The target is a bifunctional deaminase-reductase C-terminal domain-containing protein from Bacteroidales bacteria, possibly a single domain of it: MTAMAKVRLLAVLTMDGCPAETTGLSGRWLGSDQYGIGALKEAATCVLTEDTSLTLLSNRTEQTDDSLNYLIEATEKTAGIINGMIRMRLVDEIILYMVPVIAGNGSRLFQSSLPESEWTCTESKRWKDNIIRITYGRKTPRQPVVVFKK

The starting design is a 73-residue minibinder: MSMFELAKKFKNKKELMDYLYKEFMKIAKKKGKSKKEAEEFFEQFREYISKFPDASFQEILFYYDYAKNFYFN

Here is the predicted structure of the unmutated complex.
Amino acid sequence: MTAMAKVRLLAVLTMDGCPAETTGLSGRWLGSDQYGIGALKEAATCVLTEDTSLTLLSNRTEQTDDSLNYLIEATEKTAGIINGMIRMRLVDEIILYMVPVIAGNGSRLFQSSLPESEWTCTESKRWKDNIIRITYGRKTPRQPVVVFKK
Amino acid sequence: MSMFELAKKFKNKKELMDYLYKEFMKIAKKKGKSKKEAEEFFEQFREYISKFPDASFQEILFYYDYAKNFYFN
Repeated sequence: MTAMAKVRLLAVLTMDGCPAETTGLSGRWLGSDQYGIGALKEAATCVLTEDTSLTLLSNRTEQTDDSLNYLIEATEKTAGIINGMIRMRLVDEIILYMVPVIAGNGSRLFQSSLPESEWTCTESKRWKDNIIRITYGRKTPRQPVVVFKK
Repeated sequence: MSMFELAKKFKNKKELMDYLYKEFMKIAKKKGKSKKEAEEFFEQFREYISKFPDASFQEILFYYDYAKNFYFN
């Protein structure tokens, strides 16, 4: 039984679930490092991007030591891959920052077709300027990667 | 070109899947793989994608990259 790397999703969202970068009203919260976002990025051993390989991620998370943690930040460019990672239960932890803005016609990060799942709140914090952070841990066991047969 | 940028080039899912099929079979031919076996594998991929009707084209490309690496490695 080997330790598994932790895959963390960092998402800074509006109240209606849109990446905060997609609305100008969120700018006051996005230009500040006082919420610990920079520290989360610095603590990651590997930062995942829109070009992340599912094969690489699957192999690494099954056979790496406890010190490895992977971080993917929710942006317009990564939203599609993030939804794929969630469907495959490859995300172990969601660090959700909610900015106090309703985007309205923004594109939501989480697709409506995502399978239903339950998460456990492990930490939360509210700042004076009304941004809130909630950290959720996955309740369900990590699922095997998509199985294909040769 | 990134998967994000590539995803923007398609008008609909059929166009994307047809493109991927053509690319997959081109690689299979270059690597000397059986046409029948490659087609059967690509149908596994199509079946998988069909489970997620709302998946974005970027997400489909994400899964295609996995399937491609699995089959050809």

The site on the target includes helical residues L54, S58 and much of the stretch from A79 to M88. Loops supply E50 to T52, E76 to T78, L90, Q111 to S113 and the tail from V145 to K150. Every structure and outcome here reflects how a computer model sees the interface, with nothing measured in a lab. All edits are in the binder.

## Position 62

What does F62N do in helix 4, where the phenylalanine rests against the target's L54, I81 and M85?

Predicted affinity is lower, and the starting design stays. The mutant has no reliable pose. A small polar amide is probably a poor cover for this hydrophobic patch.

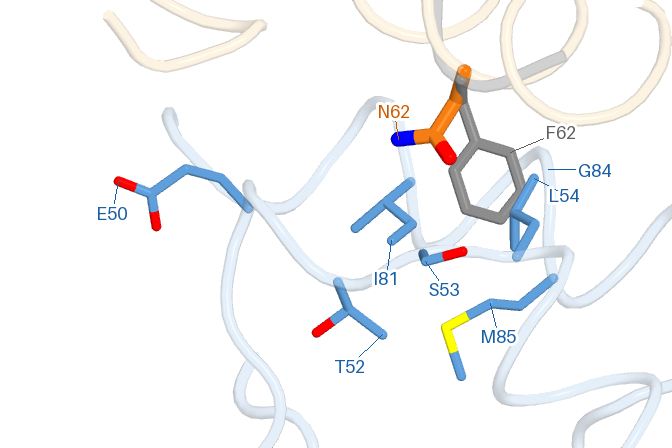
F62N near the target's L54, I81 and M85, with the old side chain gray, the new one orange and target residues blue. These views use one predicted model apiece and draw its polar contacts as dashes; the text counts only contacts that most of the models share.

## Position 66

Y66, also in helix 4, lies against the target's L54, T55, V145, V146 and F148 and hydrogen-bonds to the V146 backbone. How does Y66R fare?

It ranks worse and is dropped. The model cannot place it with confidence, perhaps because a charge replaces a ring in mostly nonpolar surroundings.

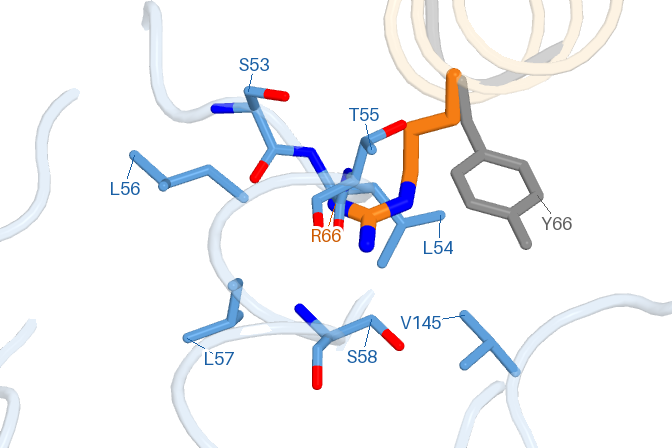
Y66R overlaid on the earlier pose, near the target's L54, T55 and V145.

## Positions 55 and 59

What about A55I with E59K? Loop residue A55 grazes the target's R87 and Q111. E59, in helix 4, meets the target's N83 and G84, hydrogen-bonds to the G84 backbone and forms a salt bridge with R87.

The pair is a predicted loss and is discarded, its pose uncertain. Lysine could repel R87, but the bulkier isoleucine may share the blame.

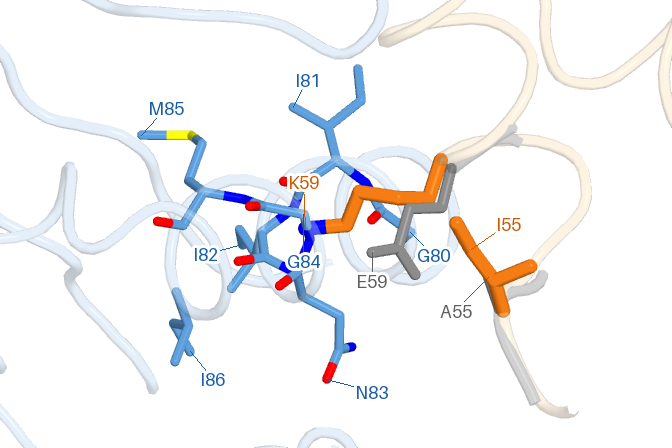
E59K and A55I overlaid on the earlier pose, near the target's G80, N83 and G84.

## Positions 44 and 66

Q44, in helix 3, touches the target's K149 and hydrogen-bonds to its backbone, while Y66 spans the target's L54 and tail. What comes of Q44M with Y66D?

This mutant scores below the starting design, which stays. No dependable pose emerges. Methionine gives up the amide's hydrogen bonding and aspartate brings charge to a nonpolar surface, so either could be responsible.

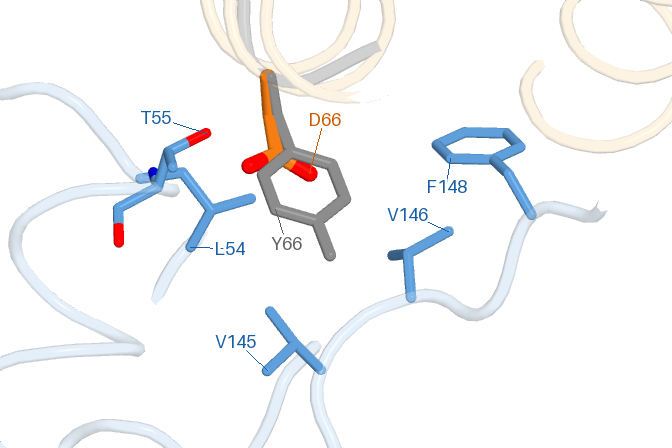
Y66D overlaid on the earlier pose, near the target's L54, V146 and F148.

## Positions 13 and 65

How do K13R and D65E do together? K13, in helix 2, has no lasting contact with the target, and D65, in helix 4, just brushes the target's S53.

The mutant ranks better and becomes the best design so far. Neither new side chain touches the target steadily, though the binder's Y63 now lies against the target's G84. The contacts do not really explain the gain, and neither edit can be credited alone.

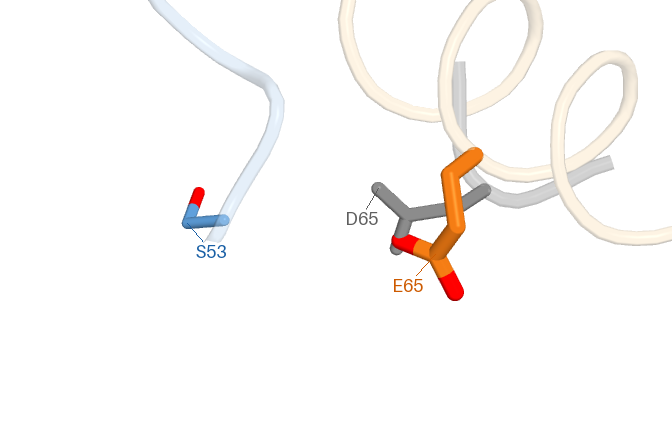
D65E beside the target's S53.

## Position 4

F4, in helix 1, leans on the target's E76 and K77. What is the effect of F4Q?

It is a large predicted loss and is set aside. The mutant lacks a trustworthy pose. Although E76 and K77 are charged, their side chains have nonpolar stems, which a flat ring probably covers better than glutamine does.

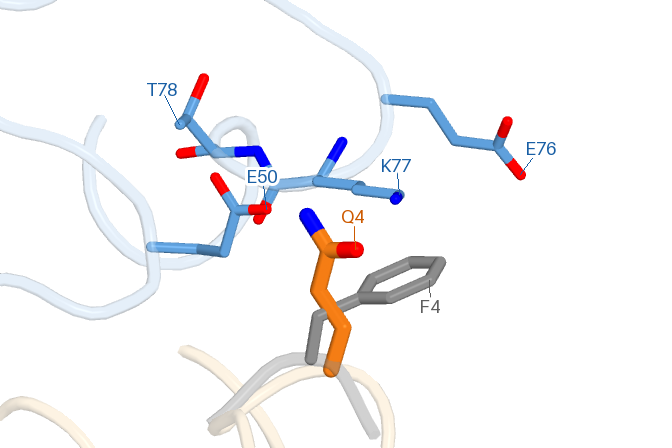
F4Q overlaid on the earlier pose, near the target's E50, E76 and K77.

## Position 4 again

And F4Y, at that same contact with the target's E76 and K77?

The edit is predicted to be harmless, but with no gain F4 stays. Tyrosine keeps both neighbors, reaches the target's E50 and hydrogen-bonds to E76. The aromatic ring seems to be what counts, since the extra bond brings no visible reward.

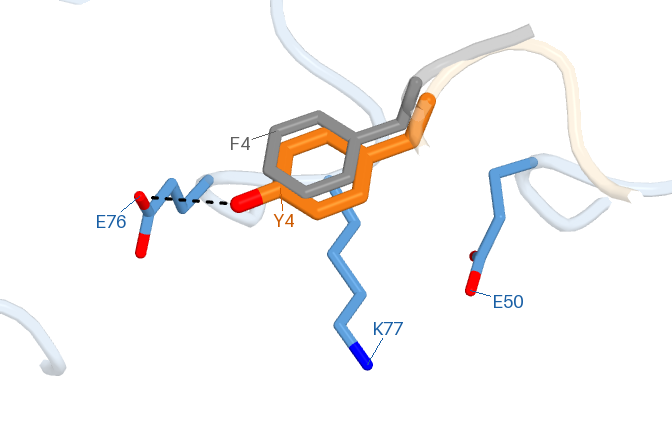
F4Y with the target's E50, E76 and K77.

## Positions 45 and 59

F45, in helix 3, touches the target's F148, and E59 lies along the target's N83, G84 and R87, pairing with the arginine. What happens with F45R and E59D?

Predicted affinity is much lower, so neither is kept. The binder's placement becomes unclear. One edit removes an aromatic contact and the other shortens a salt-bridging side chain, and this mutant cannot separate the two.

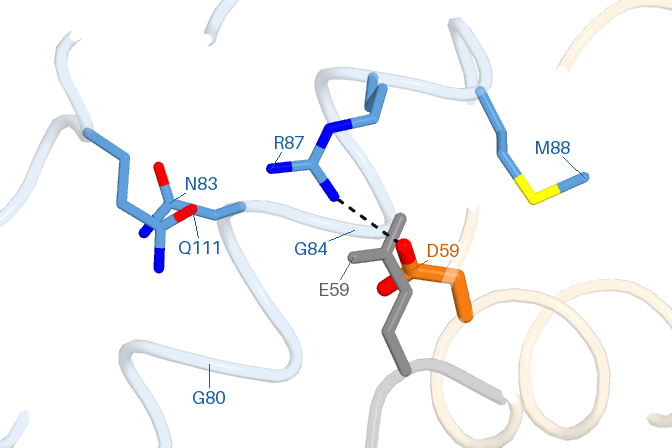
E59D near the target's N83, G84 and R87.

## Positions 62 and 70

How does F62L with F70M compare? F62 covers the target's L54, I81, G84, M85 and M88. F70, in helix 4, lines the target's F148, K149 and K150, with a hydrogen bond from its backbone to K150.

The mutant ranks far worse and is dropped, with no convincing pose. Both replacements are hydrophobic, so ring size or shape may matter at one position or both.

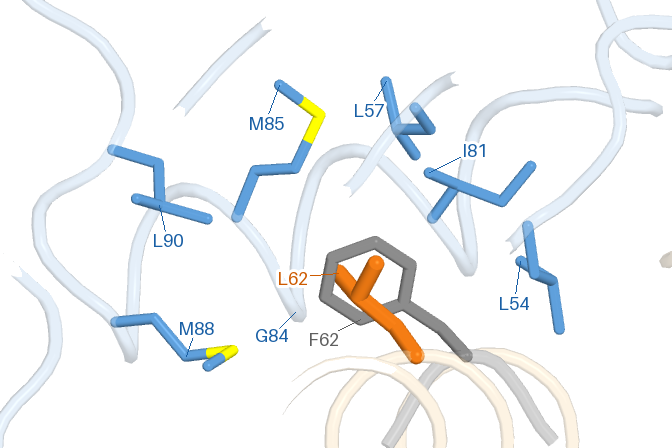
F62L near the target's L54, I81, M85 and M88.

## Position 3

M3, in helix 1, now rests on the target's I81. What does M3L do?

It scores about level with the best design so far, and M3 remains. Leucine touches I81 too, and the binder's Y63 gains a hydrogen bond to the target's R87. Either nonpolar side chain appears adequate here.

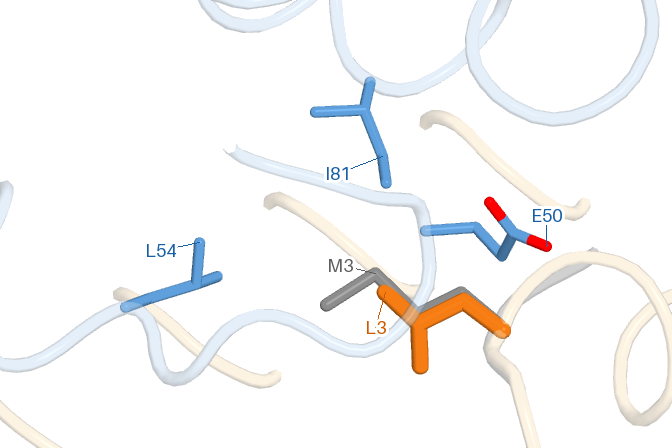
M3L near the target's E50, L54 and I81.

## Positions 54 and 59

The binder's loop residue D54 sits against the target's S113, and E59 holds the salt bridge to the target's R87. Where do D54Y and E59A lead?

They are predicted to be very harmful together and are not carried forward. The model finds no firm pose. Alanine cannot make the salt bridge, and tyrosine may crowd the serine loop, but their separate costs are unknown.

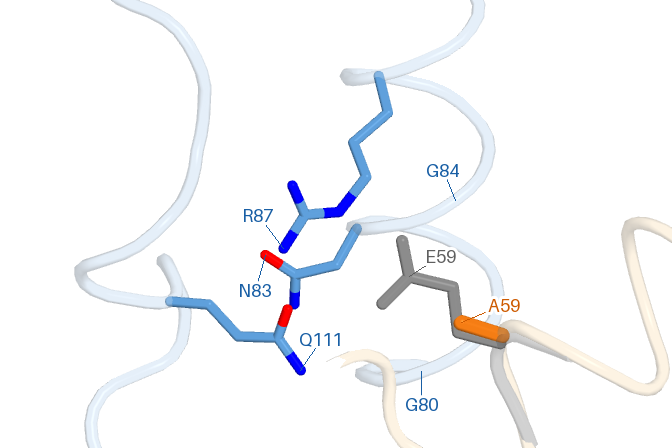
E59A overlaid on the earlier pose, near the target's N83, G84 and R87.

## Positions 54 and 56

What about D54N with S56L, in the same binder loop? D54 contacts the target's S113, while S56 only skims the target's G80 and Q111.

This mutant scores far below the best design so far and is discarded. Its pose is unresolved. The lost charge, the added bulk or both might disturb the loop leading into helix 4.

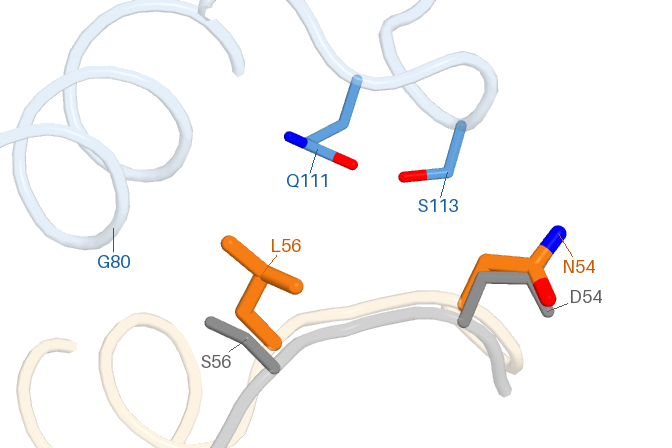
D54N and S56L near the target's G80, Q111 and S113.

## Position 59

What does E59D do alone, given that E59 lies on the target's N83 and G84 and pairs with R87?

Predicted affinity is far lower, and E59 stays. Again there is no reliable pose. Aspartate keeps the charge but is one carbon shorter, which suggests that reach matters as well. This edit could by itself account for the earlier loss alongside F45R.

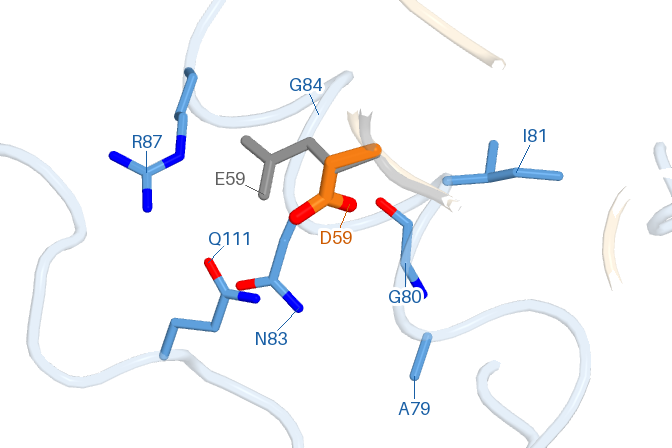
E59D overlaid on the earlier pose, near the target's N83, G84 and R87.

## Positions 56 and 58

Q58, in helix 4, nestles against the target's G80 and I81 and hydrogen-bonds to the backbone of K77 and G80. S56 lightly touches the target's G80 and Q111. How do S56N and Q58H fare?

The result is a large predicted loss, and both are left behind. The mutant cannot be placed confidently. Histidine may not reproduce glutamine's backbone bonds, though a larger residue at 56 could also be at fault.

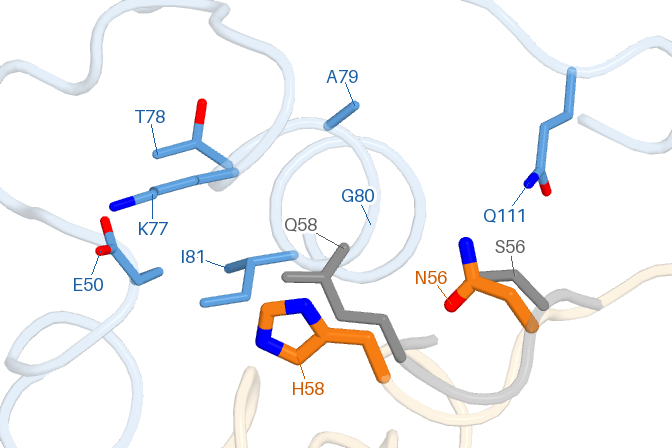
Q58H and S56N near the target's K77, G80, I81 and Q111.

## Position 52

The binder's F52 sits in a loop and leans on the target's R87. What follows from F52I?

The mutant ranks far better and is the new best design so far. Isoleucine still touches R87, and the binder's Y63 now both contacts that arginine and hydrogen-bonds to it. A compact nonpolar side chain may leave R87 more room to settle among its binder neighbors.

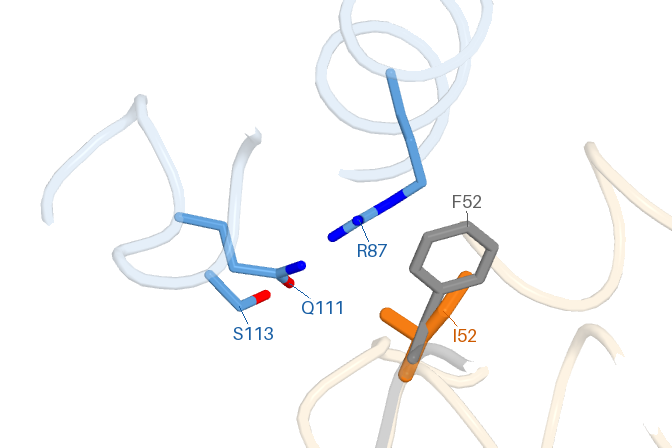
F52I near the target's R87, Q111 and S113.

## Position 63

Y63, in helix 4, now touches the target's G84, R87 and M88, with that hydrogen bond to R87. What does Y63L do?

It is predicted to be helpful and joins the best design so far. Leucine touches only M88, but the binder's Y48 gains contact with the target's R87 and M88, and its D54 hydrogen-bonds to the target's S112. The smaller residue probably lets Y48 move in, and the tyrosine's own bond seems dispensable.

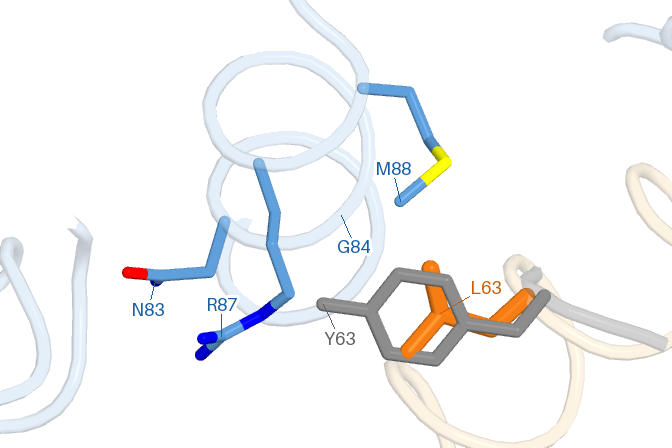
Y63L near the target's G84, R87 and M88.

## Position 65

By now E65 rests against the target's L54. What about E65D, which restores the starting residue?

Predicted affinity is about the same, so E65 stays. Aspartate touches L54 as well. In this background the acid's length seems unimportant, which leaves the earlier gain from K13R with D65E unexplained.

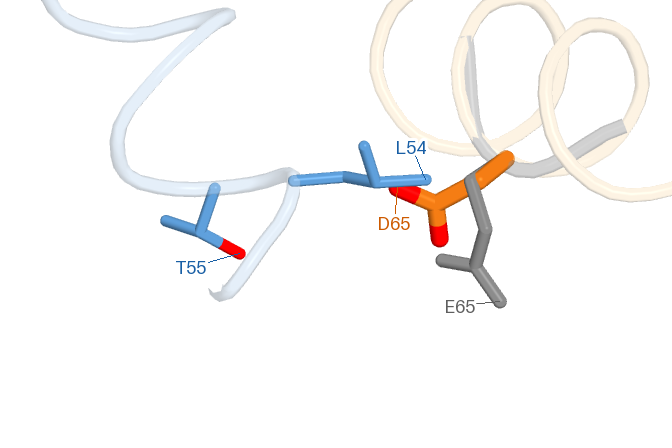
E65D beside the target's L54 and T55.

## Position 52 again

The binder's I52 lies against the target's R87. How does I52N compare?

It ranks worse, and isoleucine is kept. Asparagine touches R87 and hydrogen-bonds to it, and the binder's E59 also gains contact there. However, the binder's Y48 loses R87, and its Q58 loses a bond to the target's I81 backbone. Being small is apparently not enough, and nonpolar contact may serve better than the new bond.

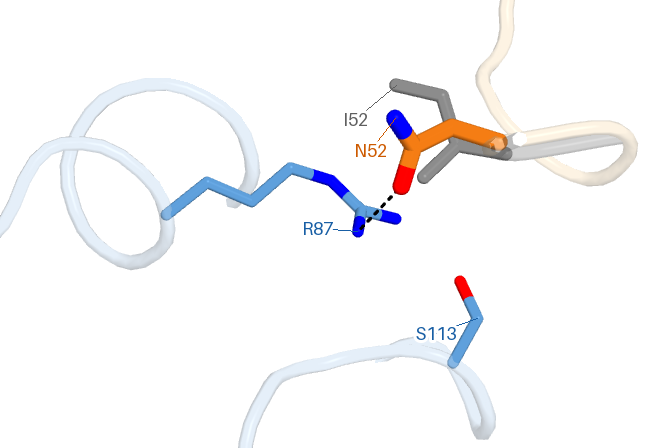
I52N near the target's R87 and S113.

## Position 67

A67, in helix 4, touches the target's F148. What comes of A67L?

The mutant scores about the same and is not adopted. Leucine keeps the F148 contact, and the binder's Y71 reaches the target's K150. Meanwhile the binder's F41, Y48 and Y66 lose the target's K149, V147 and F148, respectively. The extra bulk seems merely to trade contacts along the tail.

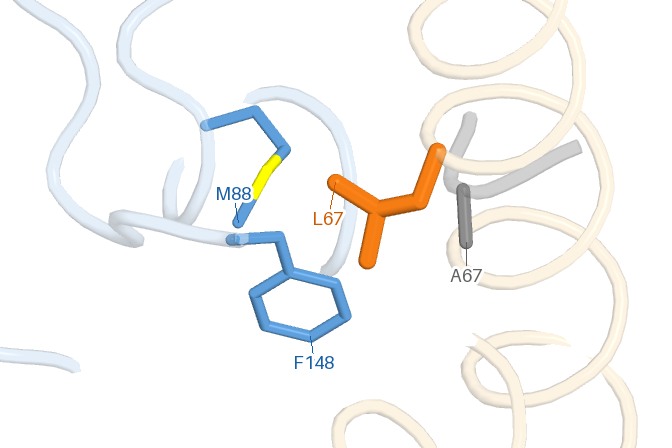
A67L near the target's M88 and F148.

## The overall best design

The best design carries K13R, F52I, Y63L and D65E: MSMFELAKKFKNRKELMDYLYKEFMKIAKKKGKSKKEAEEFFEQFREYISKIPDASFQEILFLYEYAKNFYFN

It ranks far better than the start, and its interface is modelled with confidence.

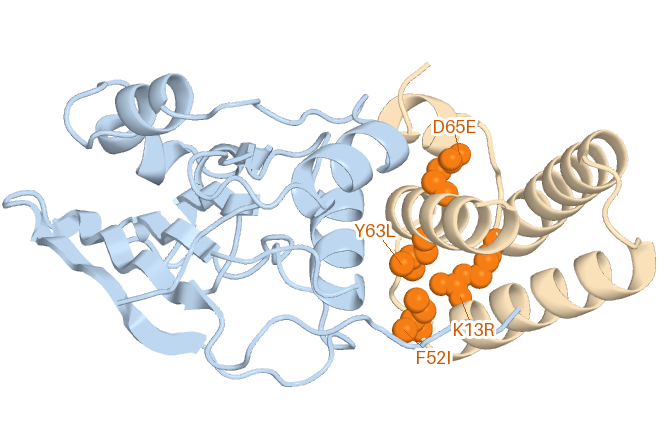
The whole final complex, with the target pale blue, the binder pale orange and the side chains that differ from the start as orange spheres.

## What this target wants

The predictions favor an interface centered on the binder's helix 4. Aromatic F62 and Y66 cover the target's hydrophobic patch around L54, I81, M85, M88 and L90. Glutamate at 59 reaches the target's R87, and even aspartate is a poor substitute. Near R87 and M88, moderately sized nonpolar side chains are favored, with isoleucine at 52 and leucine at 63 beside the binder's Y48. Position 4 does well with either phenylalanine or tyrosine against the target's E76 and K77.

The binder's Q58 bonds to the target's backbone at K77, G80 and I81, and its D54 to the target's S112 and S113. Its F41, Q44, F45 and F70 hold the target's tail around F148. These look worth keeping, though none was edited alone. Binder positions 3, 65 and 67 tolerate the substitutions tried singly.

The predictions argue against small polar or charged replacements for the rings at 62 and 66, against glutamine at 4 or asparagine at 52, and against shortening E59. Enlarging residues in the binder's loop from 54 to 56 also looks risky, though it was only tried alongside other edits. An added hydrogen bond does not by itself promise higher predicted affinity.